The starting design was a 121-residue nanobody set against a mostly helical face of a DUF2624 domain-containing protein from Bacillaceae, with all three CDRs and part of its framework in contact.

Target sequence: MKILTMNIYQQIINQKLKTLTPDDLMKYGKQYDIYVSKQQATNVLKLIRKNKNINIFNPDEKNQLLREIARVTSPEVARKLNQLFIKFTS

Starting nanobody: DVQLVESGGGLVQPGGSLRLSCAASGFTDHLGFMGWFRQAPGKEREFIGTIYKIFNETWYAVSEKGRFTISRDNSKNTLYLQMNSLRPEDTAVYYCARLVVIAGGPSYTYWGQGTLVTVSS

The predicted pose of the binder on its target:
């Protein structure tokens, strides 16, 4: 039951990430007080799509992705994304 | 702890409608995944659909064919399942589920006790 539920949620997230555009990412980010340029959003999506087997519910894999996002945006963007994920998990 | 209480089940005739509710307690922010499953007698628990707040979107199992709608009232910490055009094969115990991921730790699915929906003449 637990493993089946996680597979469903991971599939849903991966499918959503395949369809996001840079403009979508900027729009959703703005809702959560996260501001990125269109070039930064494009670079973040390239990272996500390059790593499409990432399990964001695994802390080590999440943290590695956040470090890569910080490199193409900023440490502040990565910190805010981590805070947003925490709100999803509690 | 997180607690989920389903309600709204009952006896309904074929073609009828029901709205199920899932009240969540112990949760102060509604950004996580919440969804609906069902279990018919003698069958495995089946995924119906889920909502996730960050994109304000829902996802449905392909088998639902548009008869069911999931919605959420953030002010009431409540998830809904609107079921229309009900058929006898929809008879099942319906479960609300919430995914909780502890930062740096394991993930858990919390289940409610379920609410029985019976579709019969």
């Amino acid at each position: 039951m637990k493993i089946l539920t996680m597979n469903i949620y991971q599939q849903i997230i991966n499918q959503k990430l395949k369809t996001l555009t840079p403009d979508d990412l900027m729009k959703y980010g703005k809702q959560y007080d996260i501001y990125v340029s269109k070039q930064q959003a494009t670079n973040v999506l390239k990272l996500i799509r390059k790593n499409k087997n990432i399990n964001i519910f695994n802390p080590d894999e999440k943290n590695q992705l956040l470090r890569e996002i910080a490199r193409v945006t900023s440490p502040e963007v990565a910190r805010k994304l981590n805070q947003l994920f925490i709100k999803f998990t509690s | 702890d997180v607690q989920l209480v389903e309600s709204g089940g009952g006896l309904v005739q074929p073609g009828g409608s029901l709205r199920l509710s899932c009240a969540a307690s112990g949760f102060t922010d509604h950004l996580g995944f919440m969804g609906w499953f069902r279990q018919a007698p003698g069958k495995e628990r089946e995924f119906i659909g889920t909502i996730y707040k960050i994109f304000n979107e829902t996802w449905y199992a392909v088998s639902e064919k548009g008869r069911f709608t999931i919605s959420r009232d953030n002010s009431k910490n409540t998830l809904y399942l609107q079921m229309n055009s009900l058929r006898p094969e929809d008879t099942a115990v319906y479960y609300c589920a919430r995914l909780v991921v502890i930062a740096g730790g394991p993930s858990y699915t919390y289940w409610g006790q379920g609410t029985l929906v019976t579709v019969s003449s």

Residues are numbered sequentially along each chain, not by an antibody scheme. CDR1 spanned the target from Y9 and I12 to K87 and F88, CDR2 reached target K16, Y28 and Y32, and CDR3 lay over target M6, F57 and the C-terminus. All structures and effects on binding were computed rather than measured. Each variant was built on, and compared with, the best design so far, called the reference.

The first variant carried E57F in CDR2, replacing a glutamate that formed a salt bridge with target K16. It was predicted to leave the nanobody less able to bind. No reliable pose emerged, but phenylalanine cannot pair with a lysine as a carboxylate does, which may explain the loss.

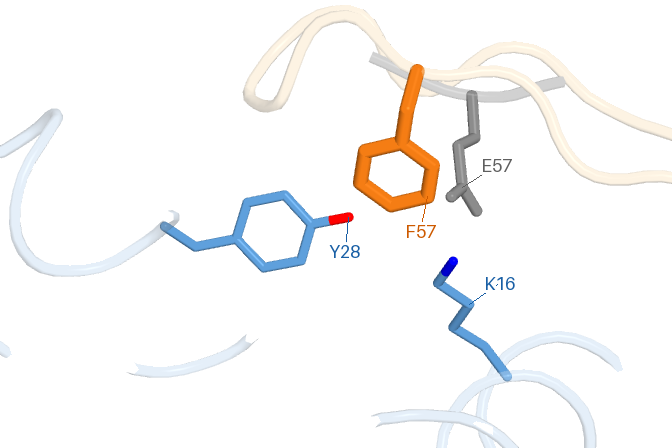
E57F beside target K16 and Y28, with the old side chain in gray, the new one in orange and target residues in blue. Each close-up shows one of several predicted models, with close polar atoms joined by dashes; some don't hold up in repeat predictions, and the text doesn't count them.

E57Y exchanged the same partner of target K16 for tyrosine. Incorporating it was expected to reduce affinity. The pose was again uncertain, and adding a hydroxyl apparently did not make a bulky ring an adequate substitute for glutamate.

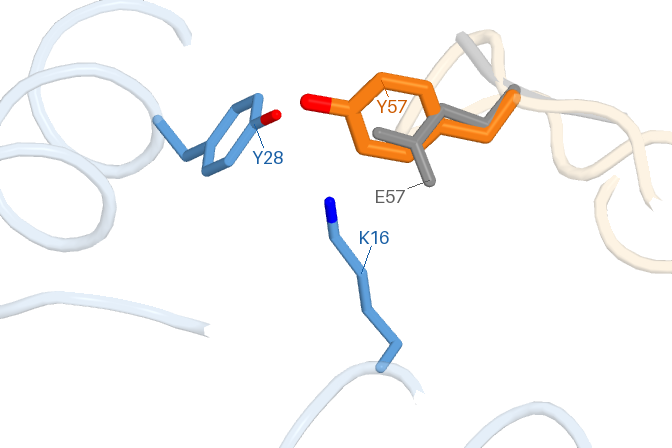
E57Y laid onto the reference pose, with target K16 and Y28.

T50L changed a CDR2 threonine that only grazed target Y9 and I12. Introducing it decreased predicted affinity. The variant could not be placed with confidence, so either the added bulk or the missing hydroxyl could have been responsible.

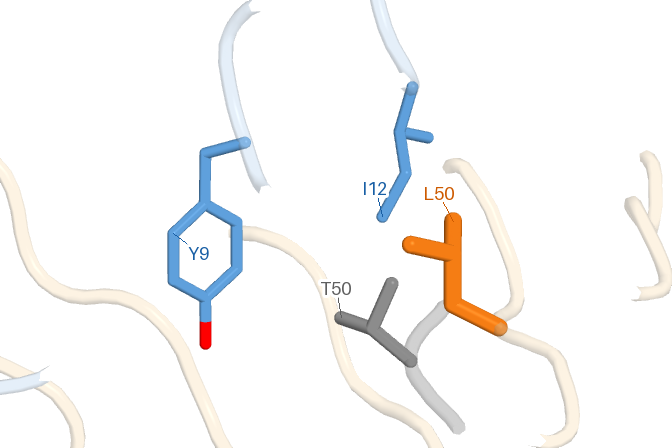
T50L with target Y9 and I12.

I54L altered the CDR2 residue nestled against target Y32, L84 and F88. The edit was modelled as roughly binding-neutral and was not kept. Leucine retained those neighbours, and its backbone hydrogen-bonded to target Y32, suggesting that this hydrophobic patch accepted either branching pattern.

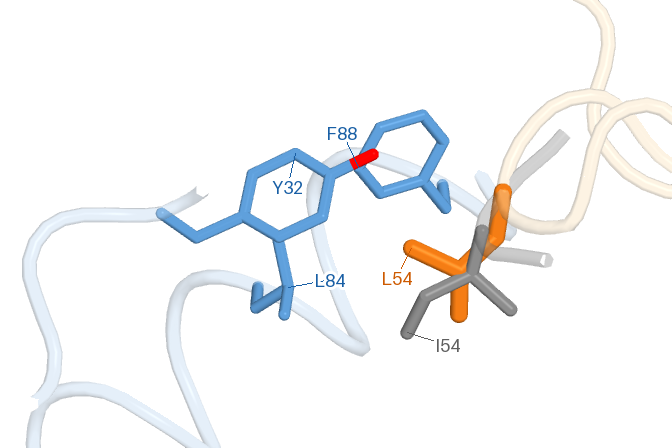
I54L among target Y32, L84 and F88.

In CDR3, S107V replaced a serine that rested on target M6 and made a backbone hydrogen bond to target K2. Compared with the reference, this variant showed a gain in predicted affinity, and the edit was carried forward. Valine gave up the hydrogen bond but touched both M6 and F57 of the target, nonpolar groups that probably suited it better than they suited serine. Binder F33 also reached target T89, and binder F47 reached target I12.

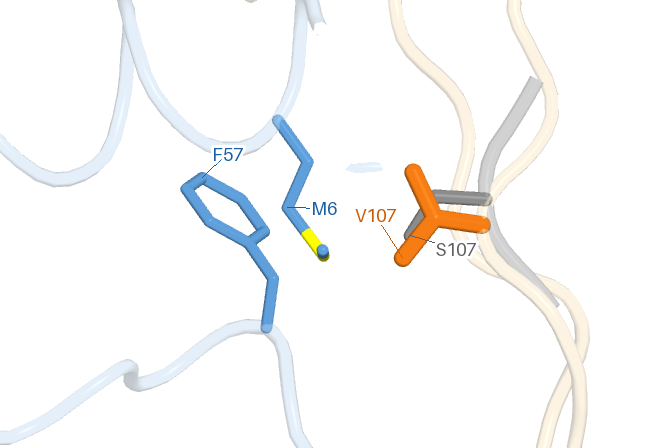
S107V beside target M6 and F57.

L99W enlarged a CDR3 leucine surrounded by target T5, M6, Y9 and F57. The variant was predicted to be less able to bind. It had no dependable pose, though an indole may simply have been too large for the space leucine occupied.

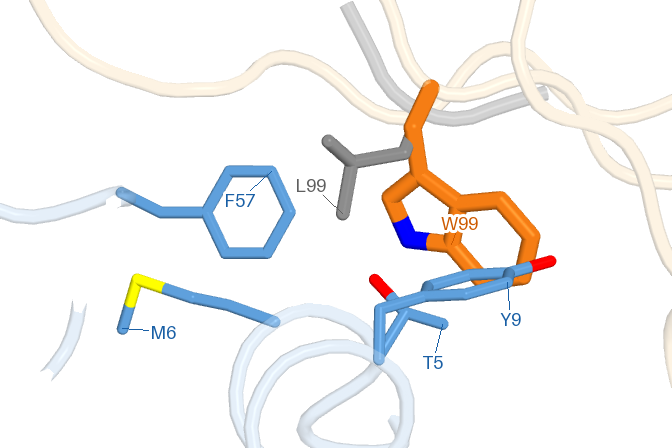
L99W laid onto the reference pose, with target T5, M6, Y9 and F57.

The next variant paired G35Y in CDR1 with F55Y in CDR2. The glycine backbone had hydrogen-bonded to target Y9, while the phenylalanine lay against target K16 and Y28. Together the edits were expected to reduce affinity sharply. No clear pose was found. A ring in place of glycine could have crowded target Y9, but neither edit was tested alone.

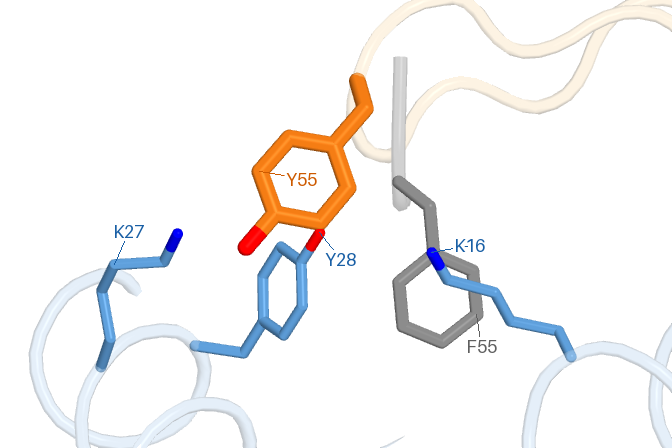
F55Y laid onto the reference pose, with target K16, K27 and Y28.

T28W and M34Y put aromatic rings at CDR1 positions that had only brushed target S90 and Y9, respectively. Introducing them greatly decreased computed affinity. Without a trustworthy pose, there were no contacts to explain the loss or assign it to either edit.

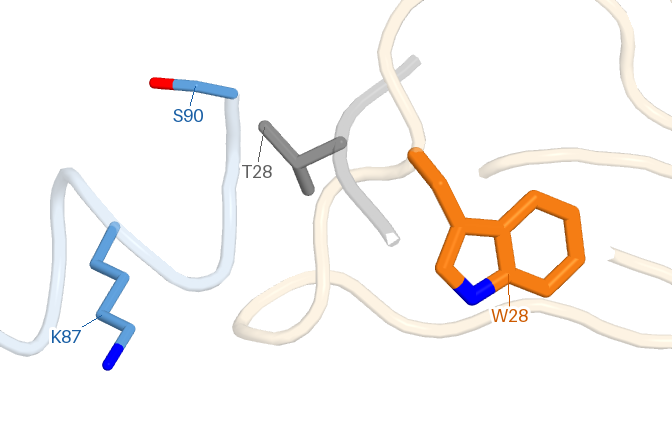
T28W laid onto the reference pose, with target K87 and S90.

T50Q and I54H came together in CDR2. In the current reference, the threonine touched and hydrogen-bonded to target Y9, while the isoleucine met target Y32, L84 and F88, its backbone bonded to that tyrosine. The pair was predicted to hinder binding severely. The pose was unresolved, but glutamine may have been too long for threonine's hydrogen bond, and histidine too polar for isoleucine's patch.

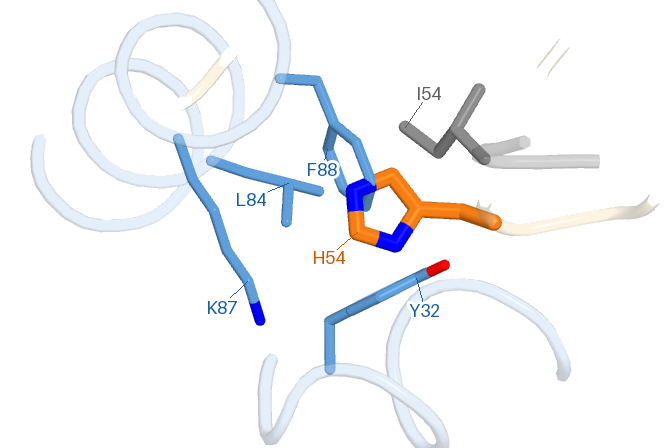
I54H laid onto the reference pose, with target Y32, L84, K87 and F88.

D29N removed a charge from CDR1. The aspartate had formed a salt bridge with target K87 in the starting design but had no stable contact in the reference. Against that reference, the variant showed a gain in modelled affinity and took its place. Asparagine hydrogen-bonded to the backbone of target K87, plausibly because its amide can donate to a carbonyl whereas a carboxylate cannot. Nearby, binder L31 settled back onto target K87 and F88.

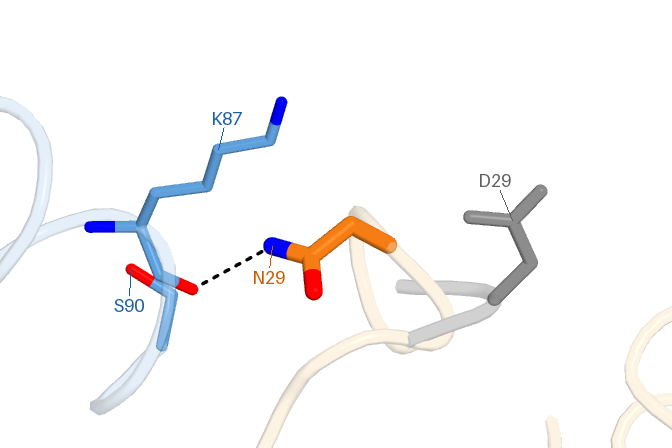
D29N beside target K87 and S90.

Y52L and W59Y trimmed two CDR2 aromatics that both leaned on target I12. The variant was predicted to be far better able to bind, and both edits were carried forward. Binder L52 now touched target Y9 as well as I12, and binder Y59 stayed on target I12. In CDR1, F33 reached target F57 and the M34 backbone bonded to target Y9. Smaller side chains may have let this target helix seat more closely, though the credit could not be divided.

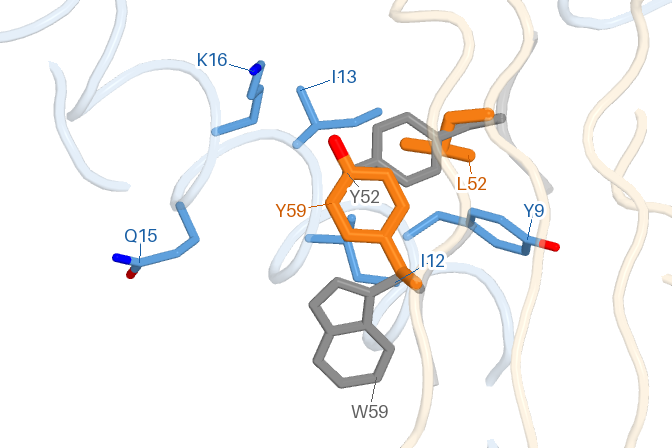
Y52L and W59Y with target Y9, I12, I13, Q15 and K16.

T50L was then tried on this reference, where the threonine lay against target Y9 and hydrogen-bonded to it. Incorporating leucine was expected to reduce affinity greatly. It touched target Y9 and I12, but the hydrogen bond was gone, binder L52 lost both of those residues, and binder M34 lost its bond to target Y9. Leucine seemed to displace its neighbours, and a need for a small polar residue here would fit the earlier variants too.

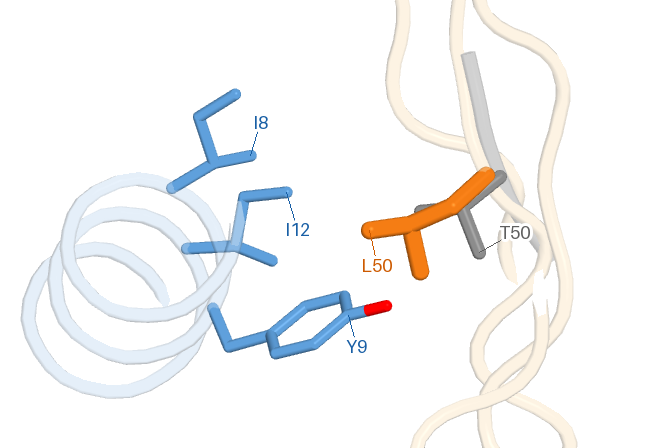
T50L with target I8, Y9 and I12.

I54N placed an amide where isoleucine contacted target Y32 and F88. Introducing it decreased predicted affinity steeply. Asparagine still touched both rings and even hydrogen-bonded to target Y32, while binder F47 lost target I12 and binder L52 lost target Y9. Since leucine had been tolerated, the likely lesson was that a hydrogen bond could not replace nonpolar surface in this patch.

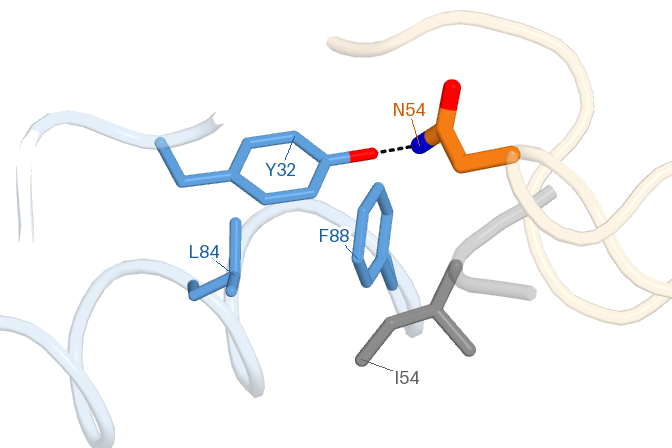
I54N among target Y32, L84 and F88.

V101L lengthened a CDR3 valine that sat against target F85 and T89 and shared a backbone hydrogen bond with the latter. The edit was computed to hinder binding. Leucine preserved that bond but traded target F85 for I86, and binder L99 came away from target M6. The shorter valine probably fitted this spot more snugly.

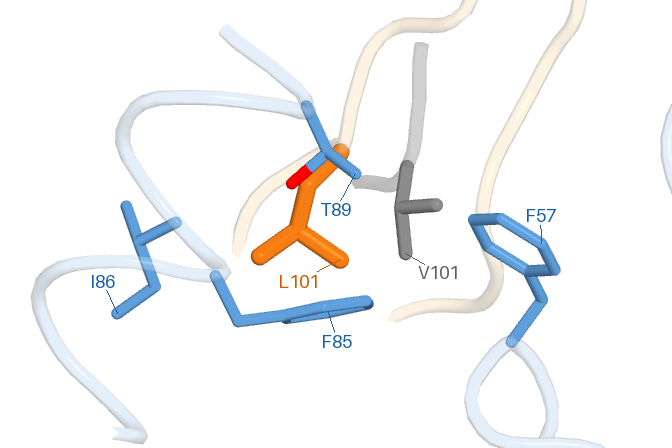
V101L with target F57, F85, I86 and T89.

Y59W restored tryptophan over target I12, while L99T shortened the leucine lying among target T5, M6, Y9 and F57. Relative to the reference, the variant showed a large loss of predicted affinity. The pose shifted, with tryptophan still on target I12 but threonine only skimming target S90. Losing the leucine's hydrophobic contacts was a plausible cause, although the tryptophan may have contributed.

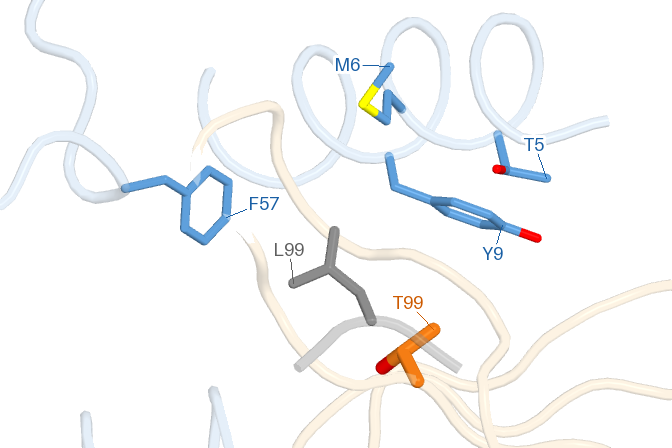
L99T with target T5, M6, Y9 and F57.

E57Q swapped the glutamate paired with target K16 for its uncharged amide. The variant was predicted to be about as able to bind, and the reference stayed. Glutamine replaced the salt bridge with a hydrogen bond to the same lysine. Set beside the aromatic variants, this suggested that a flexible polar side chain mattered more than the charge itself.

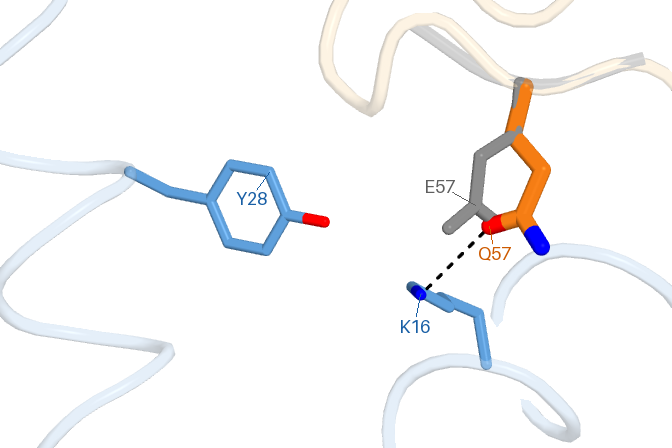
E57Q beside target K16 and Y28.

E57Q was next combined with R98S in CDR3, changing both the partner of target K16 and an arginine that hydrogen-bonded to the backbone of target S90. Incorporating both was expected to reduce affinity heavily. Glutamine again bonded to the lysine, but serine found no lasting partner, and binder N29 and L31 lost their contacts around target K87 and F88. The damage appeared to centre on the target's C-terminal end.

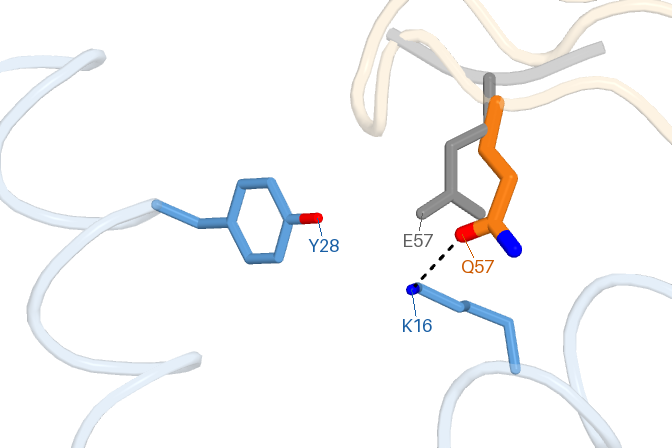
E57Q in the paired variant, with target K16 and Y28.

R98S was also made alone, replacing the arginine that reached target S90. Introducing it decreased modelled affinity, though by less than the pair had. Serine again made no stable contact, probably being too short, and the same CDR1 contacts were lost despite new ones forming nearby. The larger loss alongside E57Q hinted that the glutamate's charge mattered more once the arginine was gone.

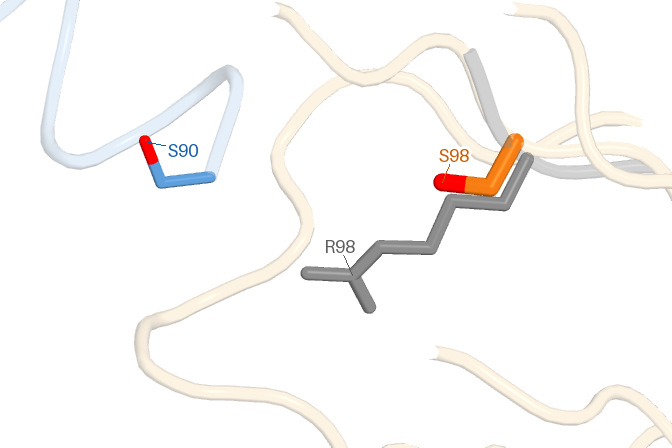
R98S beside target S90.

N29Y and F33M changed CDR1, where the asparagine bonded to the backbone of target K87 and the phenylalanine touched target Y9, I13, F57, F88 and T89. The pair was predicted to be roughly binding-neutral and was not kept. Tyrosine lay against target K87 and S90, while methionine kept target Y9 and F57 and made a backbone hydrogen bond with target F88. Gains may have offset losses, but neither edit was isolated.

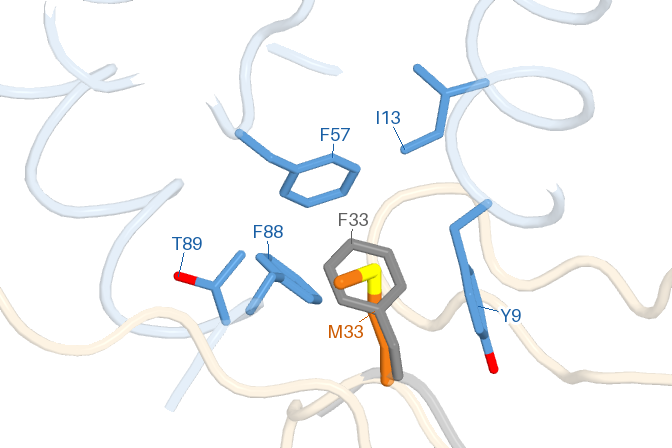
F33M among target Y9, I13, F57, F88 and T89.

The best design overall carried D29N, Y52L, W59Y and S107V. It was predicted to bind far better than the starting nanobody, and its interface was modelled with confidence.

Final nanobody: DVQLVESGGGLVQPGGSLRLSCAASGFTNHLGFMGWFRQAPGKEREFIGTILKIFNETYYAVSEKGRFTISRDNSKNTLYLQMNSLRPEDTAVYYCARLVVIAGGPVYTYWGQGTLVTVSS

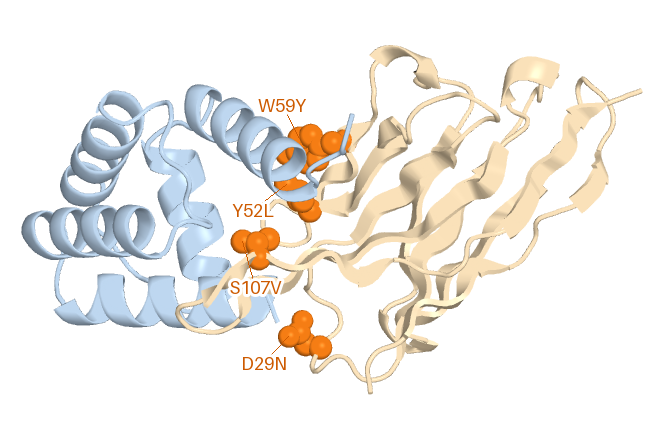
The whole final complex, with the target in pale blue, the binder in pale orange and side chains that differ from the start as orange spheres.

The predictions favored a binder that surrounded target Y9 and I12 without crowding them. That meant a small hydrogen-bonding threonine at binder position 50, leucine and tyrosine together at 52 and 59, and a hydrophobic residue such as phenylalanine at 33. Elsewhere they favored aliphatic side chains of modest size: leucine at 99 and valine at 107 near target M6 and F57, valine at 101 against target F85 and T89, and isoleucine or leucine at 54 against target Y32 and F88.

Polar groups were favored where they had a definite partner, with binder N29 and R98 bonding to the target's C-terminal backbone and glutamate or glutamine at binder position 57 facing target K16. The predictions argued against aromatic rings at that position, and against leucine at 50 or 101, tryptophan at 99, asparagine at 54 and serine at 98. New aromatics at binder positions 28, 34 and 35 also fared poorly, though only as parts of paired edits.